The target is the lipoprotein-releasing system ATP-binding protein LolD.

Target sequence: MVVARLREVSHTIADRVLFDRLSLEVAAGESVAVMGPSGTGKTTLLSVLLGLVRPESGLVEVAGRDLSSMGASARARHRAGHVGMVFQFGELLPELSAMENVMLAAMLAGRRRGPSRDDARKLLAALGIEDVGVPAGAMSGGERQRVAIARAVINRPRLVLADEPTGALDAANRDHVAELLHALPRQWSCGVVVVTHDEKVAWGADRVVTFAGGRLAGVS

Starting nanobody, numbered sequentially along its chain: QVQLVESGGGLVQAGGSLRLSCAASGLTFSTYAMGWFRQAPGKEREFVAAINRSNFPNYADSVKGRFTISRDNSKNTQYLQMNSLKPEDTAVYYCAALRRSFTPNLDSFDYWGQGTQVTVSS

Modelled complex:
């Protein structure tokens, strides 16, 4: 089942062509690594899938919904329920605990507090976060990324997006976080898109595509 | 029963080339990532190259640009083309298979071949 579809998407920023009839399909149960040089539009690609950037033309469909058919409030609600996101630096609220960061995502999706708290506790424990009450600002980079993964999956999204999720990590933490991300499609029946320049992280994906000339091409 | 059988090893002068092959049986080859490791006398087994199910390769820094890994799913075989060989490439080379394609670390591979000797003389 396709959980994200870009079809013939074109987009220009500040007179620079970023996408030129770009197409990509992501299925539930697969992880896809998107590689390419810095400044080629990899982060903007994720922003399009999040519904934060509206492309000039083409189809963007996420979890069965055409994003162009929705207003900003509807896209935000759709994103909250169907899309998880992992940023390079975690982007957790540093004064909030691990539990509180995860629960914020659950509450934004309209979930009930009690059952969501139980789910978050189990998820954080499974990701090796023993003390869920520690403020995120006091955590290591590897711990913050594992909490960010918990936040990304707490709502059982159809799609998880990761933007250079290991770029600030040492080799051991990079490998661990990459393993967690590439395992998500089987564990959560979701599609995963990882934007990375790290060939070792990309190797772990089910499929690798390269961003060049405003388009994506598979490696054969 | 899974079997991985390496071939193509031998003695070669520095600067020369060899092509290793690994034929696999007893598994659904297209669903596995494949790799090569090597072990020189007195050293730990180390990663050389791996190729995932989508034909995406990964190389150790010491061989990048000189070695090329490839696979032919129709023949259940992977290959390692080794060019510009150096004496420090001397080792037993092992074929390995990994069902889950997360990282090409030594501890992650499920099946191993018996190895083939590569000797590079000065």
């Amino acid at each position: 089942m396709v959980v994200a579809r870009l079809r013939e998407v074109s987009h220009t920023i500040a007179d620079r062509v970023l996408f030129d009839r770009l197409s990509l399909e992501v299925a539930a149960g697969e992880s896809v690594a998107v590689m390419g040089p810095s400044g080629t539009g990899k982060t903007t690609l994720l922003s399009v899938l999040l519904g934060l950037v509206r492309p000039e033309s083409g189809l963007v469909e996420v979890a069965g919904r055409d994003l162009s058919s929705m207003g900003a409030s509807a896209r935000a609600r759709h994103r909250a329920g169907h899309v998880g996101m992992v940023f390079q630096f975690g982007e957790l609220l540093p004064e909030l605990s691990a539990m509180e960061n995860v629960m914020l995502a659950a509450m934004l999706a309209g979930r009930r507090r009690g059952p969501s708290r139980d789910d978050a506790r189990k998820l954080l424990a499974a990701l090796g976060i023993e003390d869920v009450g520690v403020p995120a600002g006091a955590m290591s980079g590897g711990e913050r990324q594992r909490v960010a993964i918990a936040r990304a999956v707490i709502n059982r999204p159809r799609l998880v997006l990761a933007d250079e999720p290991t770029g600030a990590l040492d080799a051991a933490n990079r490998d661990h976080v990459a393993e967690l991300l590439h395992a998500l499609p089987r564990q959560w029946s979701c599609g995963v898109v990882v934007v990375t320049h790290d060939e070792k992280v990309a190797w772990g994906a089910d499929r690798v595509v390269t961003f060049a000339g405003g388009r994506l091409a598979g490696v054969s | 029963q899974v079997q991985l059988v390496e071939s193509g090893g031998g003695l070669v002068q520095a600067g020369g080339s060899l092509r290793l092959s690994c034929a696999a049986s007893g598994l659904t080859f297209s669903t596995y990532a494949m790799g090569w490791f090597r072990q020189a006398p007195g050293k730990e087994r180390e990663f050389v190259a791996a190729i995932n199910r989508s034909n995406f390769p990964n190389y150790a820094d010491s061989v990048k640009g000189r070695f090329t890994i490839s696979r032919d799913n129709s023949k259940n075989t992977q290959y390692l083309q080794m060019n510009s060989l150096k004496p420090e490439d001397t080792a037993v080379y092992y074929c390995a298979a990994l069902r889950r394609s997360f990282t090409p670390n030594l501890d992650s591979f499920d099946y191993w071949g018996q190895g083939t000797q590569v000797t590079v003389s000065s």

All structures and effects on binding are computed estimates, untested by experiment.

With Phe56→Leu/Thr103→Asn/Pro104→Ser introduced into the starting binder, predicted affinity falls sharply. Originally, Phe56 in CDR2 lies against the target's Met35, Glu199, Ala202, Trp203, Val208 and Val219. In CDR3, Thr103 hydrogen-bonds to target Glu179, and Pro104 rests on Lys200 and Trp203. The candidate cannot be placed reliably, so its contacts are unknown. Losing the broad aromatic ring or the rigid proline could each be costly.

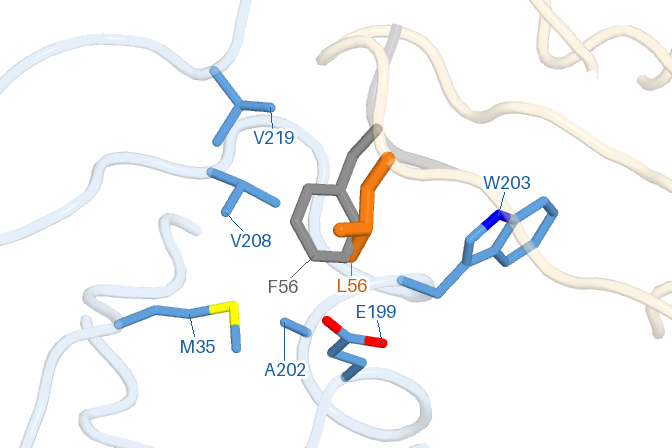
Phe56→Leu near target Met35, Trp203 and Val208, with the old side chain gray, the new one orange and target residues blue. Dashes in these pictures mark polar contacts in a single prediction; only those that persist from model to model count as bonds in the text.

Modeling suggests that, upon Ala33→Met/Phe56→Leu/Asn58→Trp, the starting binder loses much of its affinity. Ala33 in CDR1 and Asn58 in CDR2 both adjoin target Trp203. Enlarging them may crowd that ring, but no dependable pose emerges, and the repeated Phe56 edit could also be responsible.

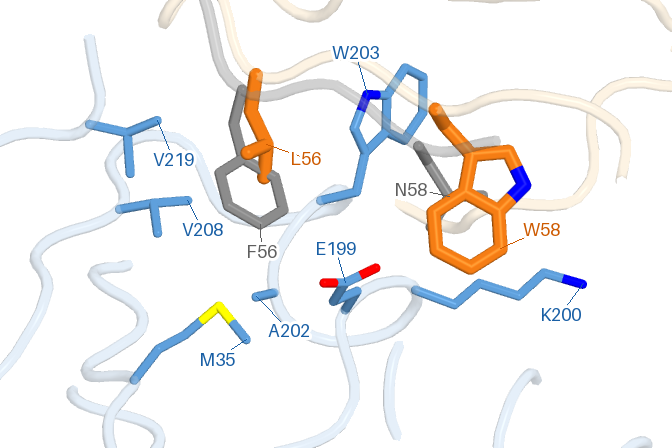
Phe56→Leu and Asn58→Trp near target Glu199, Lys200 and Trp203.

With Phe102→Leu in place, predicted binding drops steeply. This CDR3 phenylalanine covers Glu179, His182 and Ala183 on a target helix, and with leucine the binder's position becomes uncertain. In the starting sequence, at least, the ring's larger surface seems to help seat the loop.

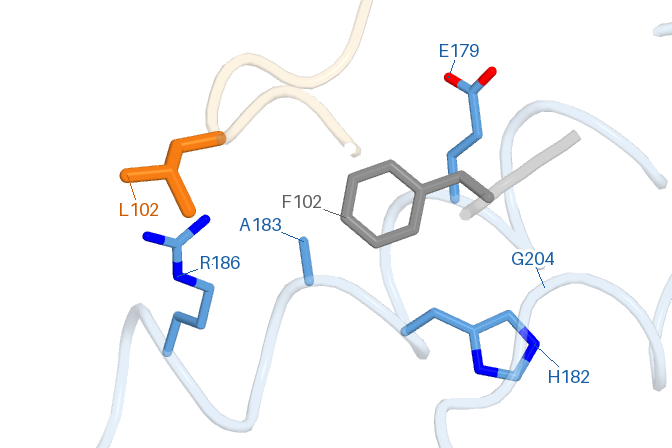
Phe102→Leu, laid onto the earlier design's pose, near target Glu179, His182 and Ala183.

The Asn105→Lys candidate is predicted to bind better than the starting binder and becomes the best design so far. This CDR3 position gives up a hydrogen bond to target Lys200 and only grazes Asp175. Those contacts do not explain the gain, though a positive charge may suit the target's acidic Asp175 and Glu179.

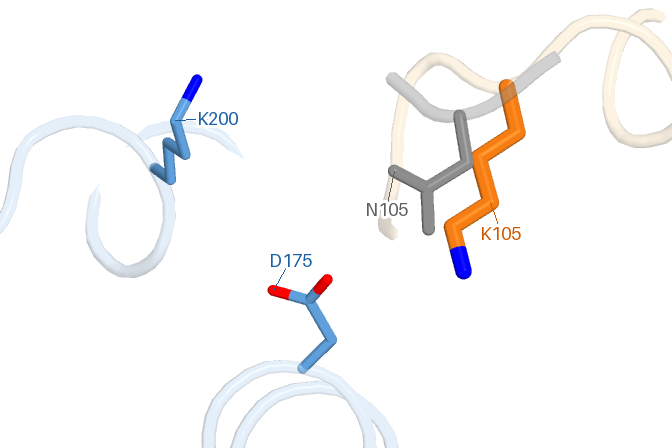
Asn105→Lys near target Asp175 and Lys200.

With Ile51→Leu/Asn52→Phe/Ser54→Leu added to CDR2, modeled affinity falls far below that of the best design so far. Before the edits, Asn52 lies against target Trp203 and hydrogen-bonds to its backbone, while Ile51 brushes Trp203 and Ser54 skirts Asp206 to Val208. Phenylalanine cannot supply that side-chain bond, a plausible cost, but the new arrangement is unresolved.

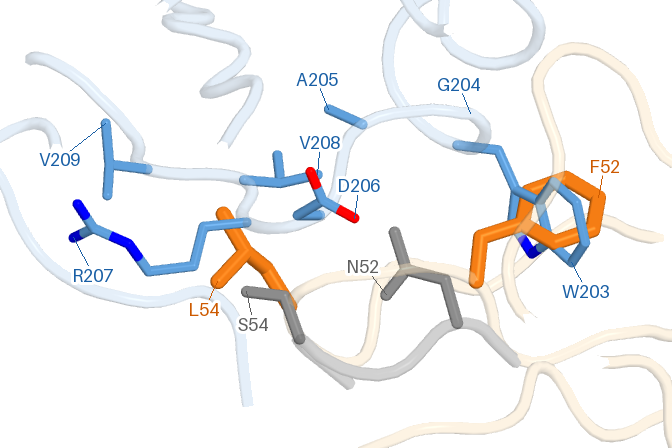
Ser54→Leu and Asn52→Phe, laid onto the earlier design's pose, near target Trp203 to Val209.

Modeling suggests that, upon Asn58→Leu/Phe102→Leu/Thr103→Ser, the binder gains affinity, and these edits are carried forward. Leu58 extends its contact from target Trp203 to Glu199 and Lys200, whose aliphatic stems can accommodate a nonpolar neighbor. Leu102 retains only His182, and Ser103 preserves a hydrogen bond to Glu179. Elsewhere, binder Lys105 forms a salt bridge with Glu179, and Asn55 meets target Ser220. No edit can be credited alone, but Phe102→Leu, damaging by itself earlier, is evidently tolerated in this setting.

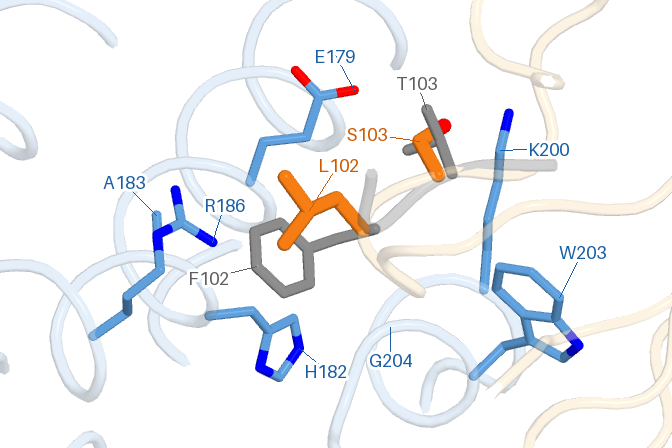
Phe102→Leu and Thr103→Ser near target Glu179, His182 and Ala183.

With Asn52→Leu/Leu58→Ala/Leu102→Met in place, expected binding weakens greatly. Leucine cannot reproduce Asn52's hydrogen bonds to the backbone of target Trp203 and Ala205, and alanine probably falls short of the surface Leu58 covers. The model settles on no trustworthy pose, so whether Met102 still reaches target His182 is unknown.

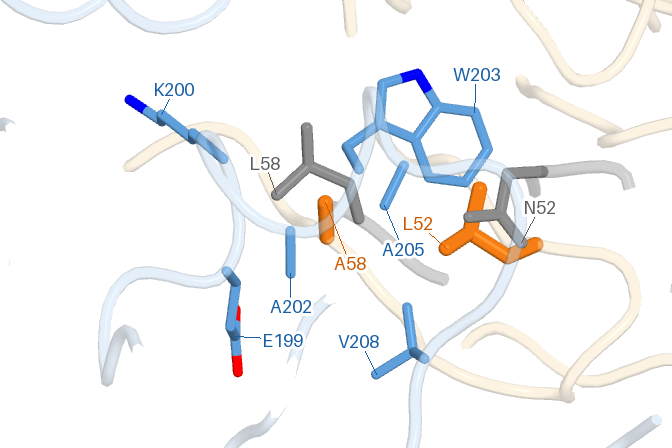
Asn52→Leu and Leu58→Ala near target Glu199, Lys200, Trp203 and Ala205.

The Leu98→Gly candidate is predicted to bind about as well as the best design so far and is not adopted. This CDR3 position loses its contact with target Trp203, as well as costing binder Ala50 its backbone hydrogen bond to that residue, while Leu102 picks up target Ala183. Leu98 appears dispensable despite touching the tryptophan.

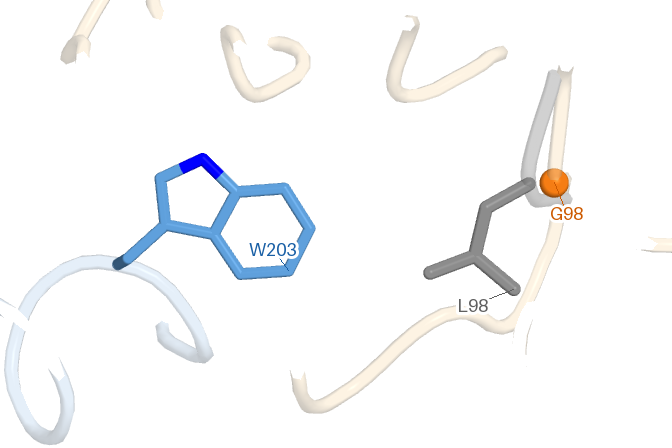
Leu98→Gly near target Trp203.

With Thr31→Asp/Ser101→Pro/Asp107→Glu introduced, computed affinity rises, giving a new best design so far. Ser101 only skims target Trp203 to Ala205, whereas Pro101 nestles against His182, Ala183 and Arg186 and may stiffen CDR3. Binder Ser103 adds a backbone hydrogen bond to Glu179, although the Lys105 salt bridge and Asn55 contact disappear. Positions 31 and 107 make no lasting contact before or after, so proline is the likeliest contributor, though it is not tested alone.

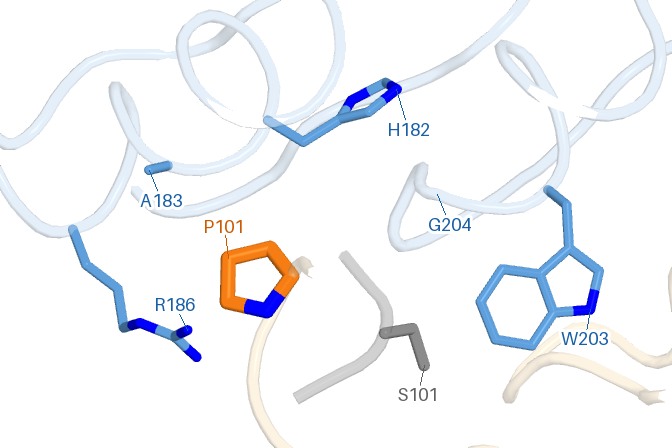
Ser101→Pro near target His182, Ala183, Arg186 and Trp203.

Modeling suggests that, upon Arg100→Thr/Pro101→Arg/Ser103→Arg in CDR3, the binder loses a great deal of affinity. Thr100 gives up a light contact with target Arg186. Arg101 forms a salt bridge with Asp206 but approaches Arg186; Arg103 pairs with Asp175 but approaches Arg174 and Lys200. The hydrogen bonds from position 103 to Glu179 vanish, as do those from binder Ala50 to Trp203 and Asn52 to Ala205. Charge repulsion and lost contacts probably outweigh the new salt bridges.

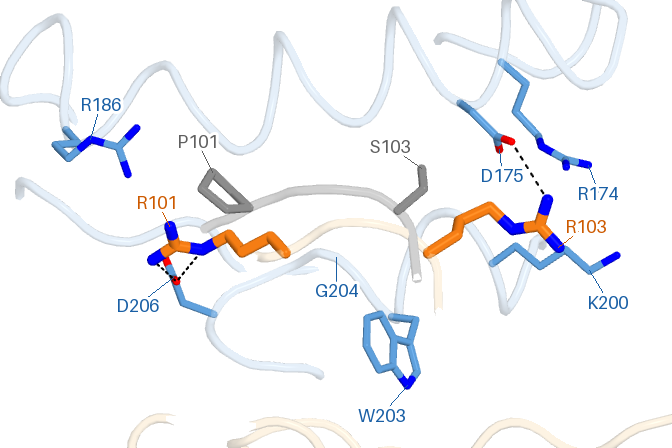
Pro101→Arg and Ser103→Arg near target Arg174, Asp175, Arg186, Lys200 and Asp206.

With Lys105→Ser in place, predicted binding falls, so lysine stays. Either side chain only grazes target Asp175. Binder Pro101 and Leu102 gain packing, but Ala50 and Asn52 each lose a hydrogen bond and Leu98 leaves Trp203. Since lysine outperforms both asparagine and serine, its charge may help even without a persistent salt bridge.

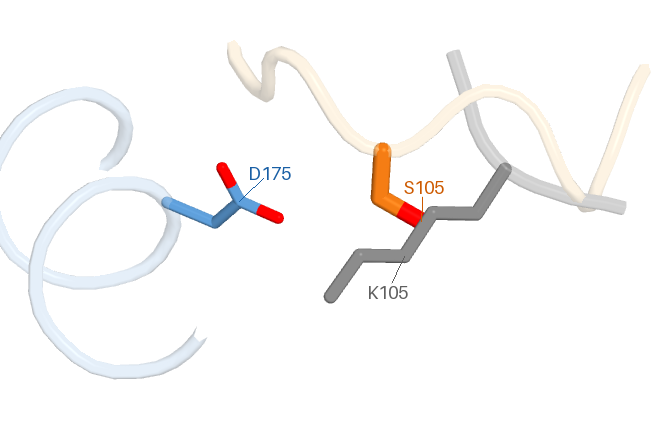
Lys105→Ser near target Asp175.

The Leu98→Ala/Pro104→Val/Ser108→Glu candidate is predicted to bind better and becomes the best design so far. Ala98 withdraws from target Trp203, Val104 maintains proline's nonpolar contact with that ring, and position 108 stays off the interface. Binder Arg100 now lies along target Arg186, despite their like charges, and hydrogen-bonds to the Gly29 backbone. Meanwhile, Pro101 leaves His182 and Ala183, and Asn52 loses its bond to Ala205. A resettling of CDR3 may underlie the gain, which cannot be assigned to one edit.

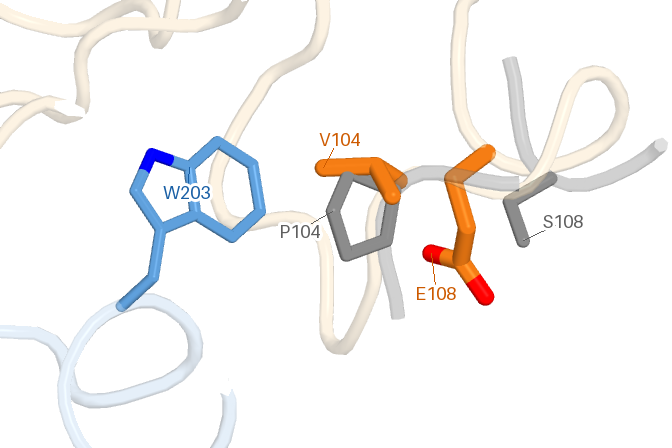
Pro104→Val and Ser108→Glu, shown with target Trp203.

With Ile51→Tyr/Asn52→Phe/Phe56→Asn introduced, modeled affinity plunges. The binder has no well-defined placement, but the edits remove both Asn52's hydrogen-bonding amide and the Phe56 ring that covers target Met35, Val208 and Val219. A small polar asparagine is a poor match for that hydrophobic patch, and Tyr51 adds bulk near Trp203.

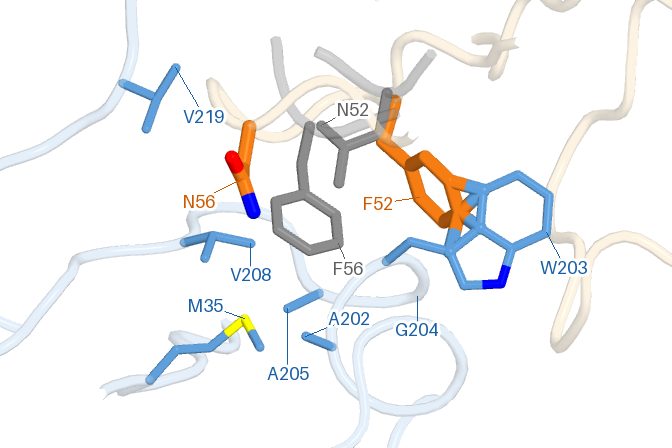
Phe56→Asn and Asn52→Phe near target Met35, Trp203, Val208 and Val219.

Modeling suggests that, upon Ala50→Leu/Asn55→Ser/Pro57→Ala in CDR2, the binder suffers a large loss of affinity. Leu50 still touches target Trp203, and binder Phe109 now reaches it, but positions 50 and 56 both lose their backbone hydrogen bonds to it. Ser55 keeps only a faint contact with Val219, and Ala57 loses proline's slight touch on Trp203. Extra bulk at 50 or a looser loop at 57 may disturb the fit.

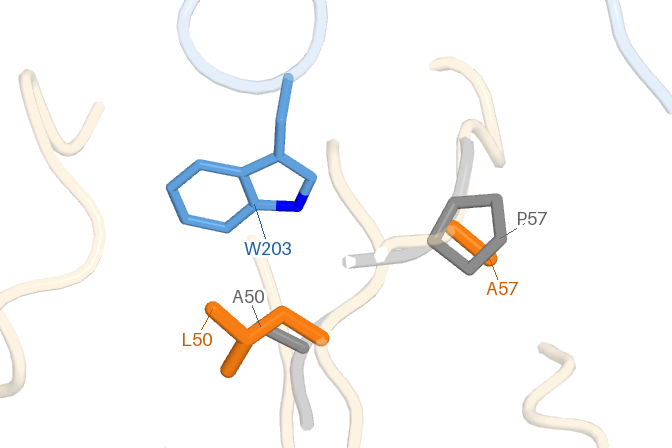
Ala50→Leu and Pro57→Ala near target Trp203.

The best design overall carries Thr31→Asp/Asn58→Leu/Leu98→Ala/Ser101→Pro/Phe102→Leu/Thr103→Ser/Pro104→Val/Asn105→Lys/Asp107→Glu/Ser108→Glu. It is predicted to bind far better than the start, with a confidently modeled interface.

Final sequence: QVQLVESGGGLVQAGGSLRLSCAASGLTFSDYAMGWFRQAPGKEREFVAAINRSNFPLYADSVKGRFTISRDNSKNTQYLQMNSLKPEDTAVYYCAAARRPLSVKLEEFDYWGQGTQVTVSS

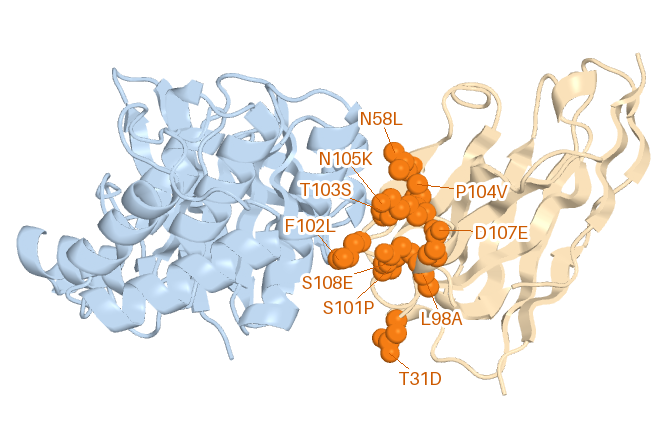
The final complex, with the target pale blue, the binder pale orange and side chains that differ from the start as orange spheres.

The predictions favor a binder that surrounds target Trp203 with small or moderately sized side chains: Ala33, Ala50, Leu58, Pro101 and Val104. Binder Asn52 supplies a polar group for the target backbone, and Phe56 spreads an aromatic ring over Met35, Val208 and Val219. Every candidate replacing either fares far worse, although always alongside other edits.

Along the target's Glu179 to Ala183 helix, the models favor a hydrophobic residue at binder position 102, with the choice depending on its neighbors, a small hydroxyl at 103 and a positive charge at 105. In the final model, both Ser103 and Lys105 engage Glu179. Further salt bridges join binder Arg53 and Arg100 to target Asp206, and framework Lys64 to Glu199. Position 98 needs little side chain.

The predictions discourage adding bulk at positions 33, 50 and 52 around Trp203, removing the Phe56 ring, and placing arginines at 101 and 103, where the target's acidic residues have basic neighbors.